# Mutating a minibinder against nitrogen regulatory protein P-II

This site on the bacterial nitrogen regulatory protein P-II poses a mixed chemical problem: its β-strands carry greasy side chains close to arginines and lysines. A binder has to cover the former without leaving the latter buried and unpaired.

Target: MFLIQAIIRPEKMAEVTDALAEADIQALTKVPVIGRGRQSGLKVGDICYKELPKEMIMTVVEDYMKDDAVQTIIKTARVGEGNRGDGRVFVIPVAESYNIRTGEQDDE

Starting binder, 89 residues: GVEVTAQSLLGEDTDYDEDGNEYTYYELLVNIFEKDENGNLYYTPVFIELDEDADDDEDIEDILERLSPAEQEAVRAAVAEAWEIIRNR

Modelled complex:
Amino acid sequence: MFLIQAIIRPEKMAEVTDALAEADIQALTKVPVIGRGRQSGLKVGDICYKELPKEMIMTVVEDYMKDDAVQTIIKTARVGEGNRGDGRVFVIPVAESYNIRTGEQDDE
Amino acid sequence: GVEVTAQSLLGEDTDYDEDGNEYTYYELLVNIFEKDENGNLYYTPVFIELDEDADDDEDIEDILERLSPAEQEAVRAAVAEAWEIIRNR
């Protein structure tokens, strides 16, 4: 079982989530990245910070789905054949998972 | 009081400059978790590109100005740790 944290261009979010749904990955969380509203607004340089607006997808997938999930995100989130600023996918092992209703550990 | 914890994830990638020379840059995700004095919980993911060719301190100052002092401390610590990891590769 893996937690996926995918950092993508905001304009790609709809396309990526649609592609994940077609791959049977519908349970996900969207999280805004950088530019938290309680701080002052983004001070913009003309270079790196125009590429800083990002959004995050968080989803937990079973082992057998992990490669497909990662490839779906990569293929859909990239601009053309890939450009700096397209983002990154982090794959994090989930050490333990428990069903609250039963109290039982999920063992895969 | 304010409680702050952070998790950092570091990635490496390559690109090419205008002369066609390959160079390395890094992508750092800093997941900041904080609880303010009223008990409100916040999750602030900060995504930072680190370039050996650029002045990293100047590049992140604009991001830091948007963050609370506690969040700034977490980001600075994460960036320092990231460079320690990179230099020891």

All structures and binding effects here are computed, not measured. Each design mutates the best binder so far, the baseline, and is compared with it.

## 1. L9Y+F47L

The L9Y+F47L variant is predicted to lose affinity. In the starting binder, L9 on strand 1 rests against target F90 and I92, and F47 on strand 3 against target I7 and K54. The variant has no reliable placement, so crowding by tyrosine and poorer filling by leucine both remain possible.

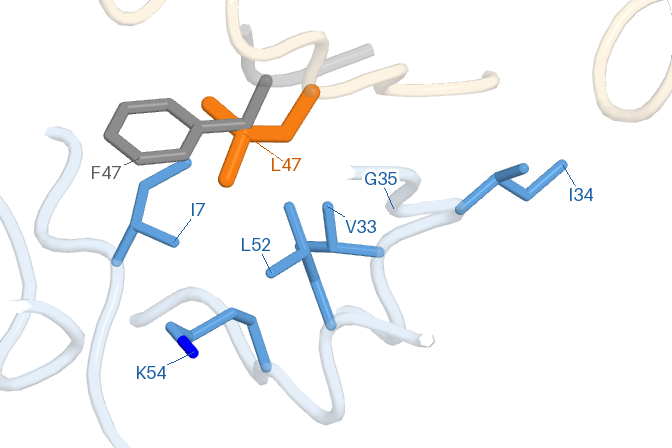
F47L near target I7, I34 and K54, with the old side chain gray, the new one orange and target residues blue. Each close-up shows one of several predicted models, with close polar atoms joined by dashes; only those that persist from model to model count as bonds in the text.

## 2. E18D

In the calculations, E18D appears neutral. Neither acid makes lasting target contact from this loop, and a new salt bridge elsewhere, from binder D51 to target R38, brings no evident benefit. The baseline stays.

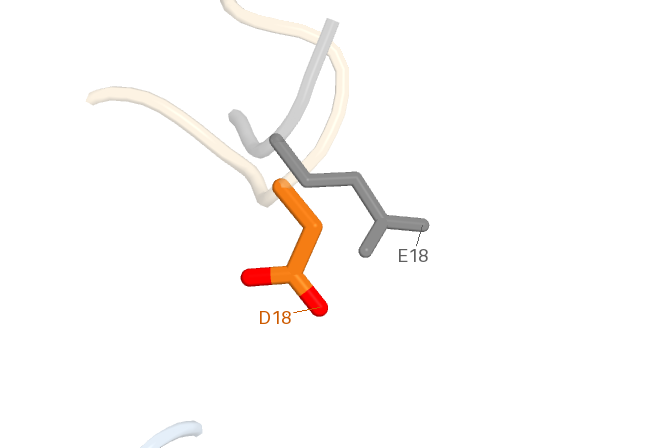
E18D, with no target residue near enough to draw.

## 3. P45E

Predicted affinity after P45E: reduced. Binder P45, on strand 3, nestles against target V31, V33 and M56 and shares a backbone hydrogen bond with target I34. Glutamate leaves the binding mode uncertain, plausibly because a charge suits this greasy patch poorly.

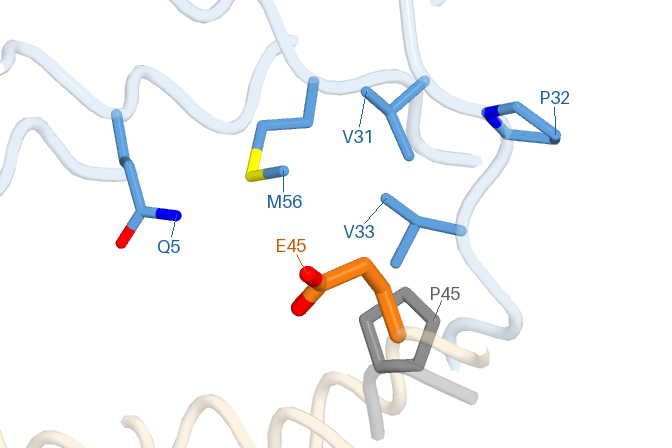
P45E beside target V31, V33 and M56.

## 4. E34T+Y43F

The E34T+Y43F variant is expected to gain affinity, and becomes the baseline. Binder position 34, on strand 2, stays off the target. On strand 3, Y43 contacts target V31 and M58, while F43 also reaches target M56. Dropping the hydroxyl may suit these nonpolar neighbours, though neither mutation is tested alone.

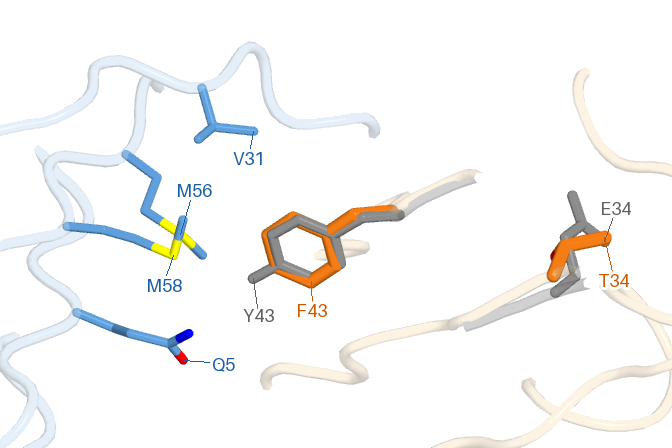
Y43F and E34T, with the old binder overlaid on the new pose, and target V31, M56 and M58.

## 5. L50I

By prediction, L50I boosts binding and is carried forward. Neither side chain at this strand 3 position holds a target contact, but neighbouring binder D51 gains a hydrogen bond to target Y49. The effect may be indirect, since β-branched isoleucine favors strand geometry.

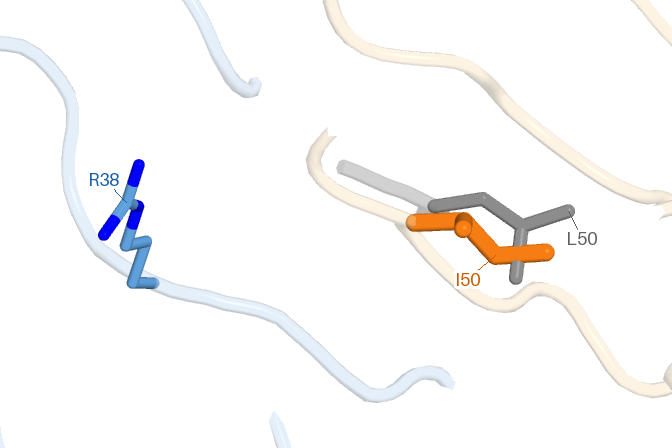
L50I near target R38.

## 6. D59P

Modelled affinity after D59P: about the same. This binder loop position hydrogen-bonds to target R36 through its backbone, and proline preserves that bond, so the acidic side chain seems dispensable. The baseline keeps D59.

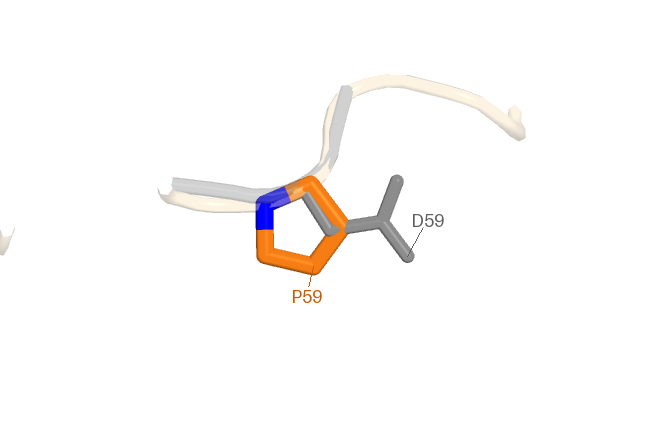
D59P, with no target residue close enough to show.

## 7. E58M+D59P

The E58M+D59P variant is predicted to keep its affinity, and is not adopted. Methionine gives up the salt bridge from binder E58 to target R36, while P59 retains the backbone bond and adds contact with target Y49. That bridge seems unimportant, or the new contact offsets its loss.

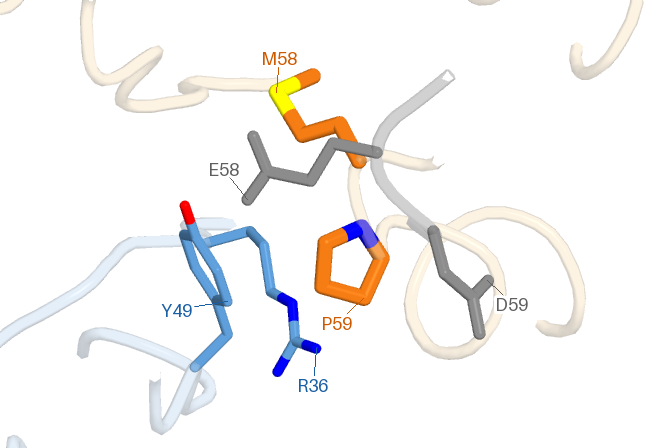
D59P and E58M beside target R36 and Y49.

## 8. E58M+R66K

In the model, E58M+R66K appears neutral, leaving the baseline in place. Binder M58 only brushes target R36. At loop position 66, lysine preserves arginine's contact with target I34 and salt bridge to target E51, as suits another long cation. A few contacts elsewhere lapse without apparent cost, including the bond from binder D51 to target Y49.

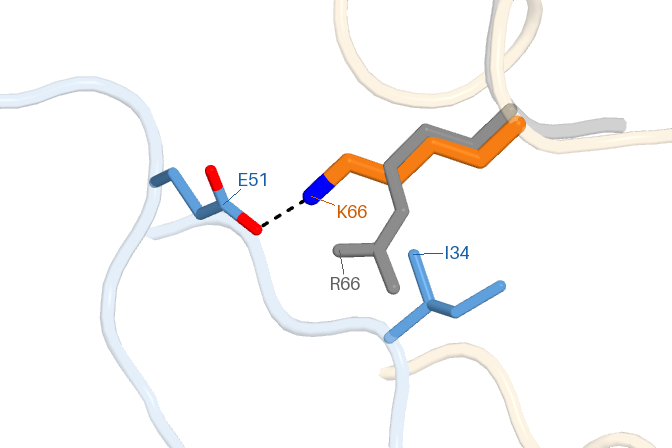
R66K beside target I34 and E51.

## 9. L41Y+L67F

Computed affinity after L41Y+L67F: improved, giving a new baseline. Binder position 41, on strand 3, remains away from the interface. In a loop, L67 merely grazes target I34, whereas the larger F67 settles against it.

Elsewhere, binder E49 gains a hydrogen bond to the backbone of target R38, binder I63 meets target E51, and binder F47 leaves target K54. Better coverage of I34 is a plausible explanation, but the two mutations are not separated.

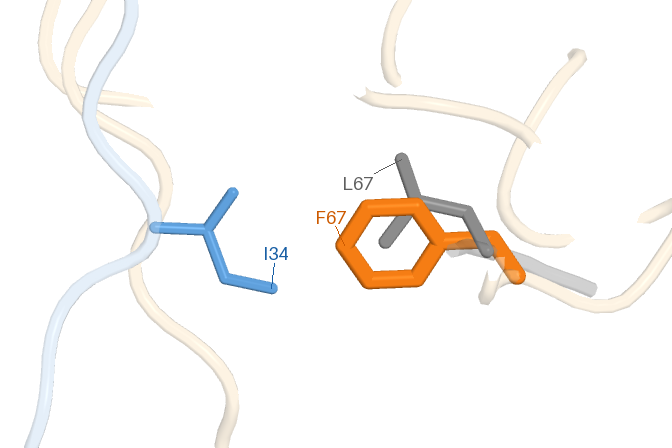
L67F next to target I34.

## 10. E49Y+R66T

The E49Y+R66T variant is predicted to lose a great deal of affinity. On strand 3, binder Y49 keeps the backbone pairing with target R36 and lies against target G37, L52 and R84. However, it forfeits glutamate's salt bridge to R84 and hydrogen bond to target R38.

Binder T66 loses target I34 and E51, and binder I60 and I63 shed contacts too. Removing two charge pairs probably outweighs the added packing, though each mutation's share is unknown.

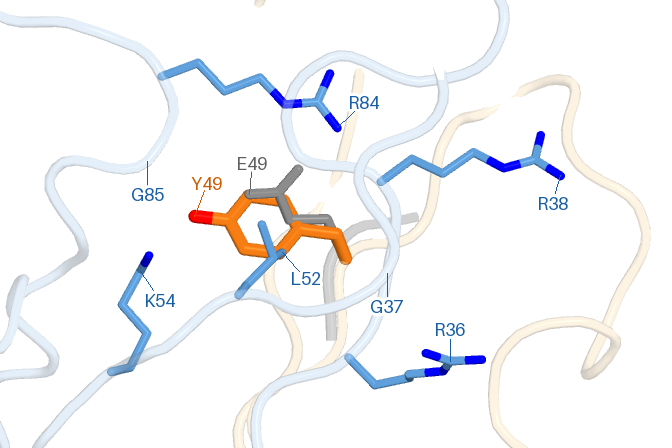
E49Y among target R36, G37, R38, L52 and R84.

## 11. L10F

Computationally, L10F appears neutral and is left behind. Both side chains at this strand 1 position only skim target F90, so the ring adds little contact.

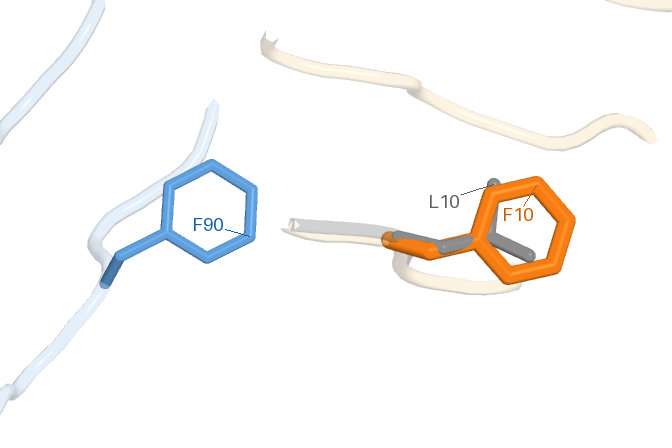
L10F near target F90.

## 12. P45E+E49K

Expected affinity after P45E+E49K: sharply reduced, with no dependable complex. Glutamate again replaces the binder proline facing target V31, V33 and M56, while lysine puts a positive charge where binder E49 pairs with target R84. Repulsion could contribute, but P45E is already unfavorable alone.

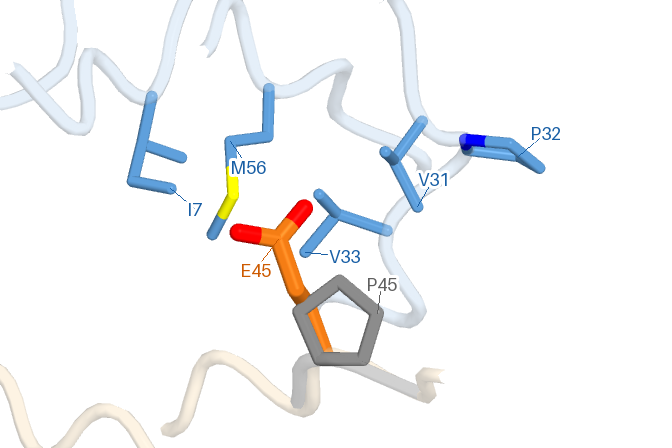
P45E near target V31, V33 and M56, with the variant overlaid on the earlier design's pose.

## 13. L29H+R66M

The L29H+R66M variant is modelled as losing much of its affinity. Binder L29, on strand 2, sits among target I7, M56 and F90, a likely poor home for polar histidine. Methionine cannot reproduce the salt bridge from binder R66 to target E51. No trustworthy pose emerges to separate these explanations.

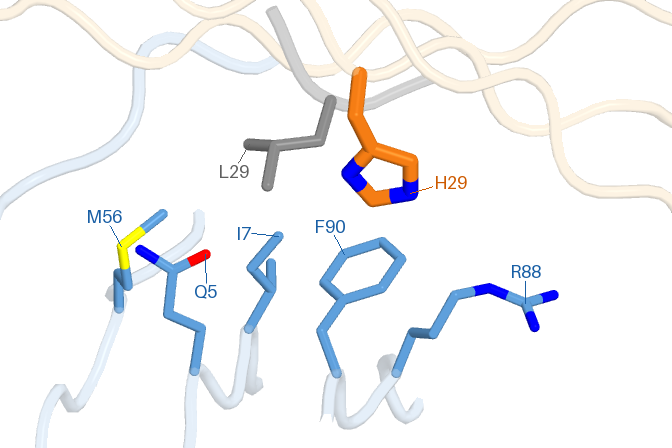
L29H facing target I7, M56 and F90.

## 14. Y25Q+L29W

By prediction, Y25Q+L29W severely compromises binding, and its docking is unresolved. On strand 2, glutamine removes the binder ring that lies against target R84, and tryptophan may overfill leucine's place among target I7, M56 and F90. Position 29 may need the right shape as well as hydrophobicity, but both of its replacements come with a second mutation.

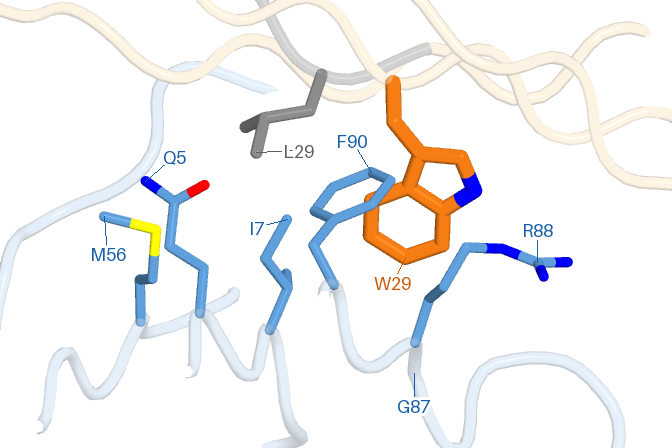
L29W facing target I7, M56 and F90.

## 15. G11V+I60V

Predicted affinity after G11V+I60V: greatly reduced. On strand 1, binder V11 presses against target R88 and F90, which glycine hardly reaches. In the loop, binder V60 still meets target R36, as isoleucine does.

Contacts appear elsewhere, including a salt bridge from binder D13 to target R88. However, binder L9 loses target I92, binder E12 its backbone bond to target R88, and binder N31 its hydrogen bond to target Q5. V11 may be wedging the surfaces apart, although I60V cannot be excluded.

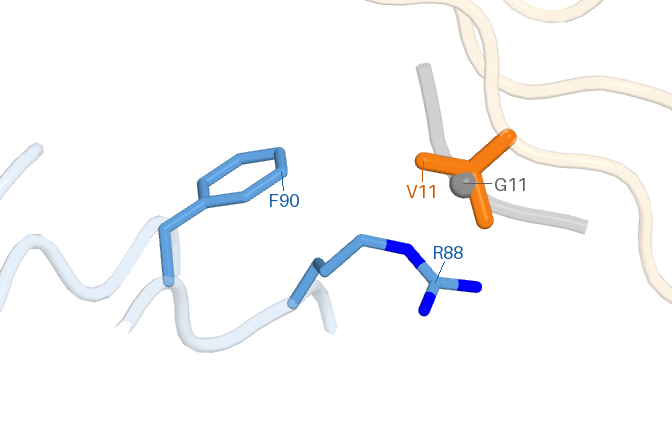
G11V against target R88 and F90.

## 16. D13E

The D13E variant is expected to keep its affinity, and is not retained. The longer acid on strand 1 turns a glancing contact with target R88 into a salt bridge. Perhaps the cost of stripping water from both charges cancels the attraction.

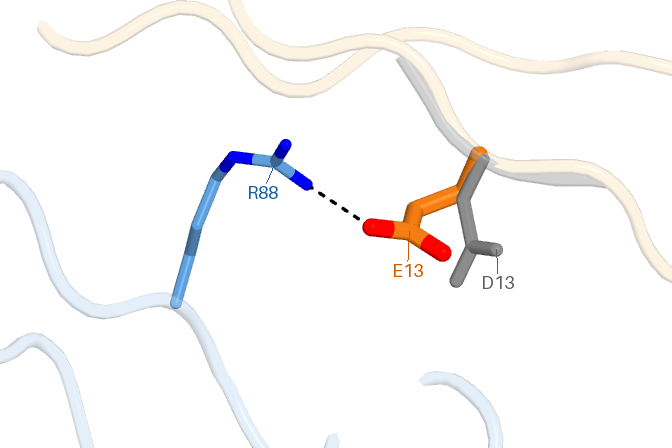
D13E beside target R88.

## 17. F47S+F67Y

In the calculations, F47S+F67Y appears to compromise binding badly. Binder S47 keeps the backbone bonds to target I34 and R36 but loses phenylalanine's packing against target I7 and R88. Binder Y67 scarcely reaches target I34, and binder P45 loses its backbone bond to that residue.

New contacts with target K43 and Y49 do not compensate. Lost nonpolar packing is a likely cause, at either mutated position or both.

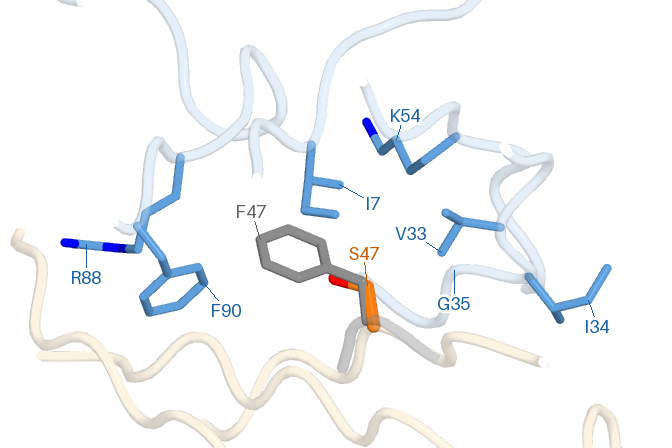
F47S near target I7, I34 and R88.

## 18. P45L

Computed affinity after P45L: much reduced, with no credible docked structure. Leucine should suit target V31, V33 and M56 chemically, yet it fares poorly, as glutamate does. Proline's compact shape or backbone constraint therefore seems to matter beyond hydrophobicity.

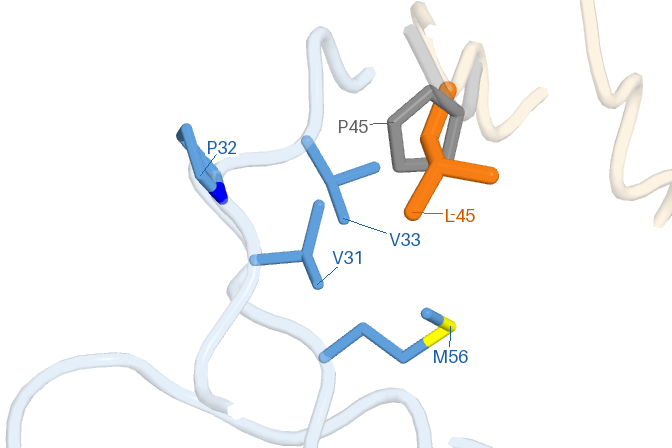
P45L beside target V31, V33 and M56.

## What this target wants from a binder

The best binder is design 9, carrying E34T+L41Y+Y43F+L50I+L67F. It is predicted to bind far better than the start, with a confidently modelled interface.

Final sequence: GVEVTAQSLLGEDTDYDEDGNEYTYYELLVNIFTKDENGNYYFTPVFIEIDEDADDDEDIEDILERFSPAEQEAVRAAVAEAWEIIRNR

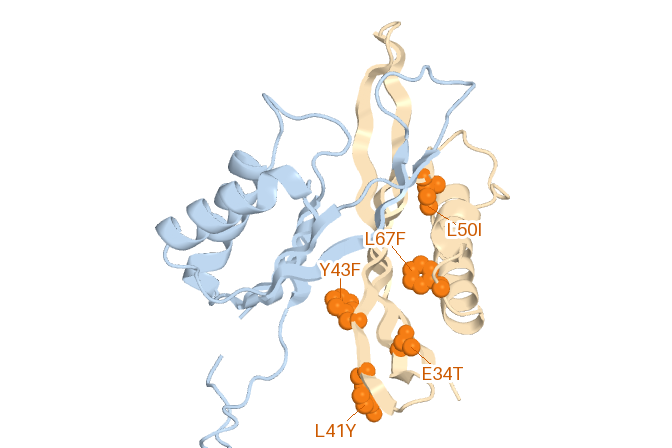
The final complex, with the target pale blue, the binder pale orange and side chains that differ from the start as orange spheres.

The predictions favor a closely fitted nonpolar core: binder L9, L29, F43, P45 and F47 covering target I7, V31, V33, M56, M58, F90 and I92, with binder F67 against target I34. Binder positions 45, 47 and 49 pair their backbone with target I34 and R36, and isoleucine is preferred at binder position 50.

Around that core, the models favor an acid at binder position 49 for target R84, and arginine or lysine at binder position 66 for target E51. Binder E27 and D51 also pair with target arginines, though neither is mutated here. Binder positions 10, 13, 18, 58 and 59 tolerate the changes tried.

The clearest thing to avoid is replacing binder P45. Paired mutations also argue, less firmly, against bulk at binder position 11, histidine or tryptophan at 29, and a smaller side chain at 47. An extra contact or salt bridge does not by itself promise better predicted binding.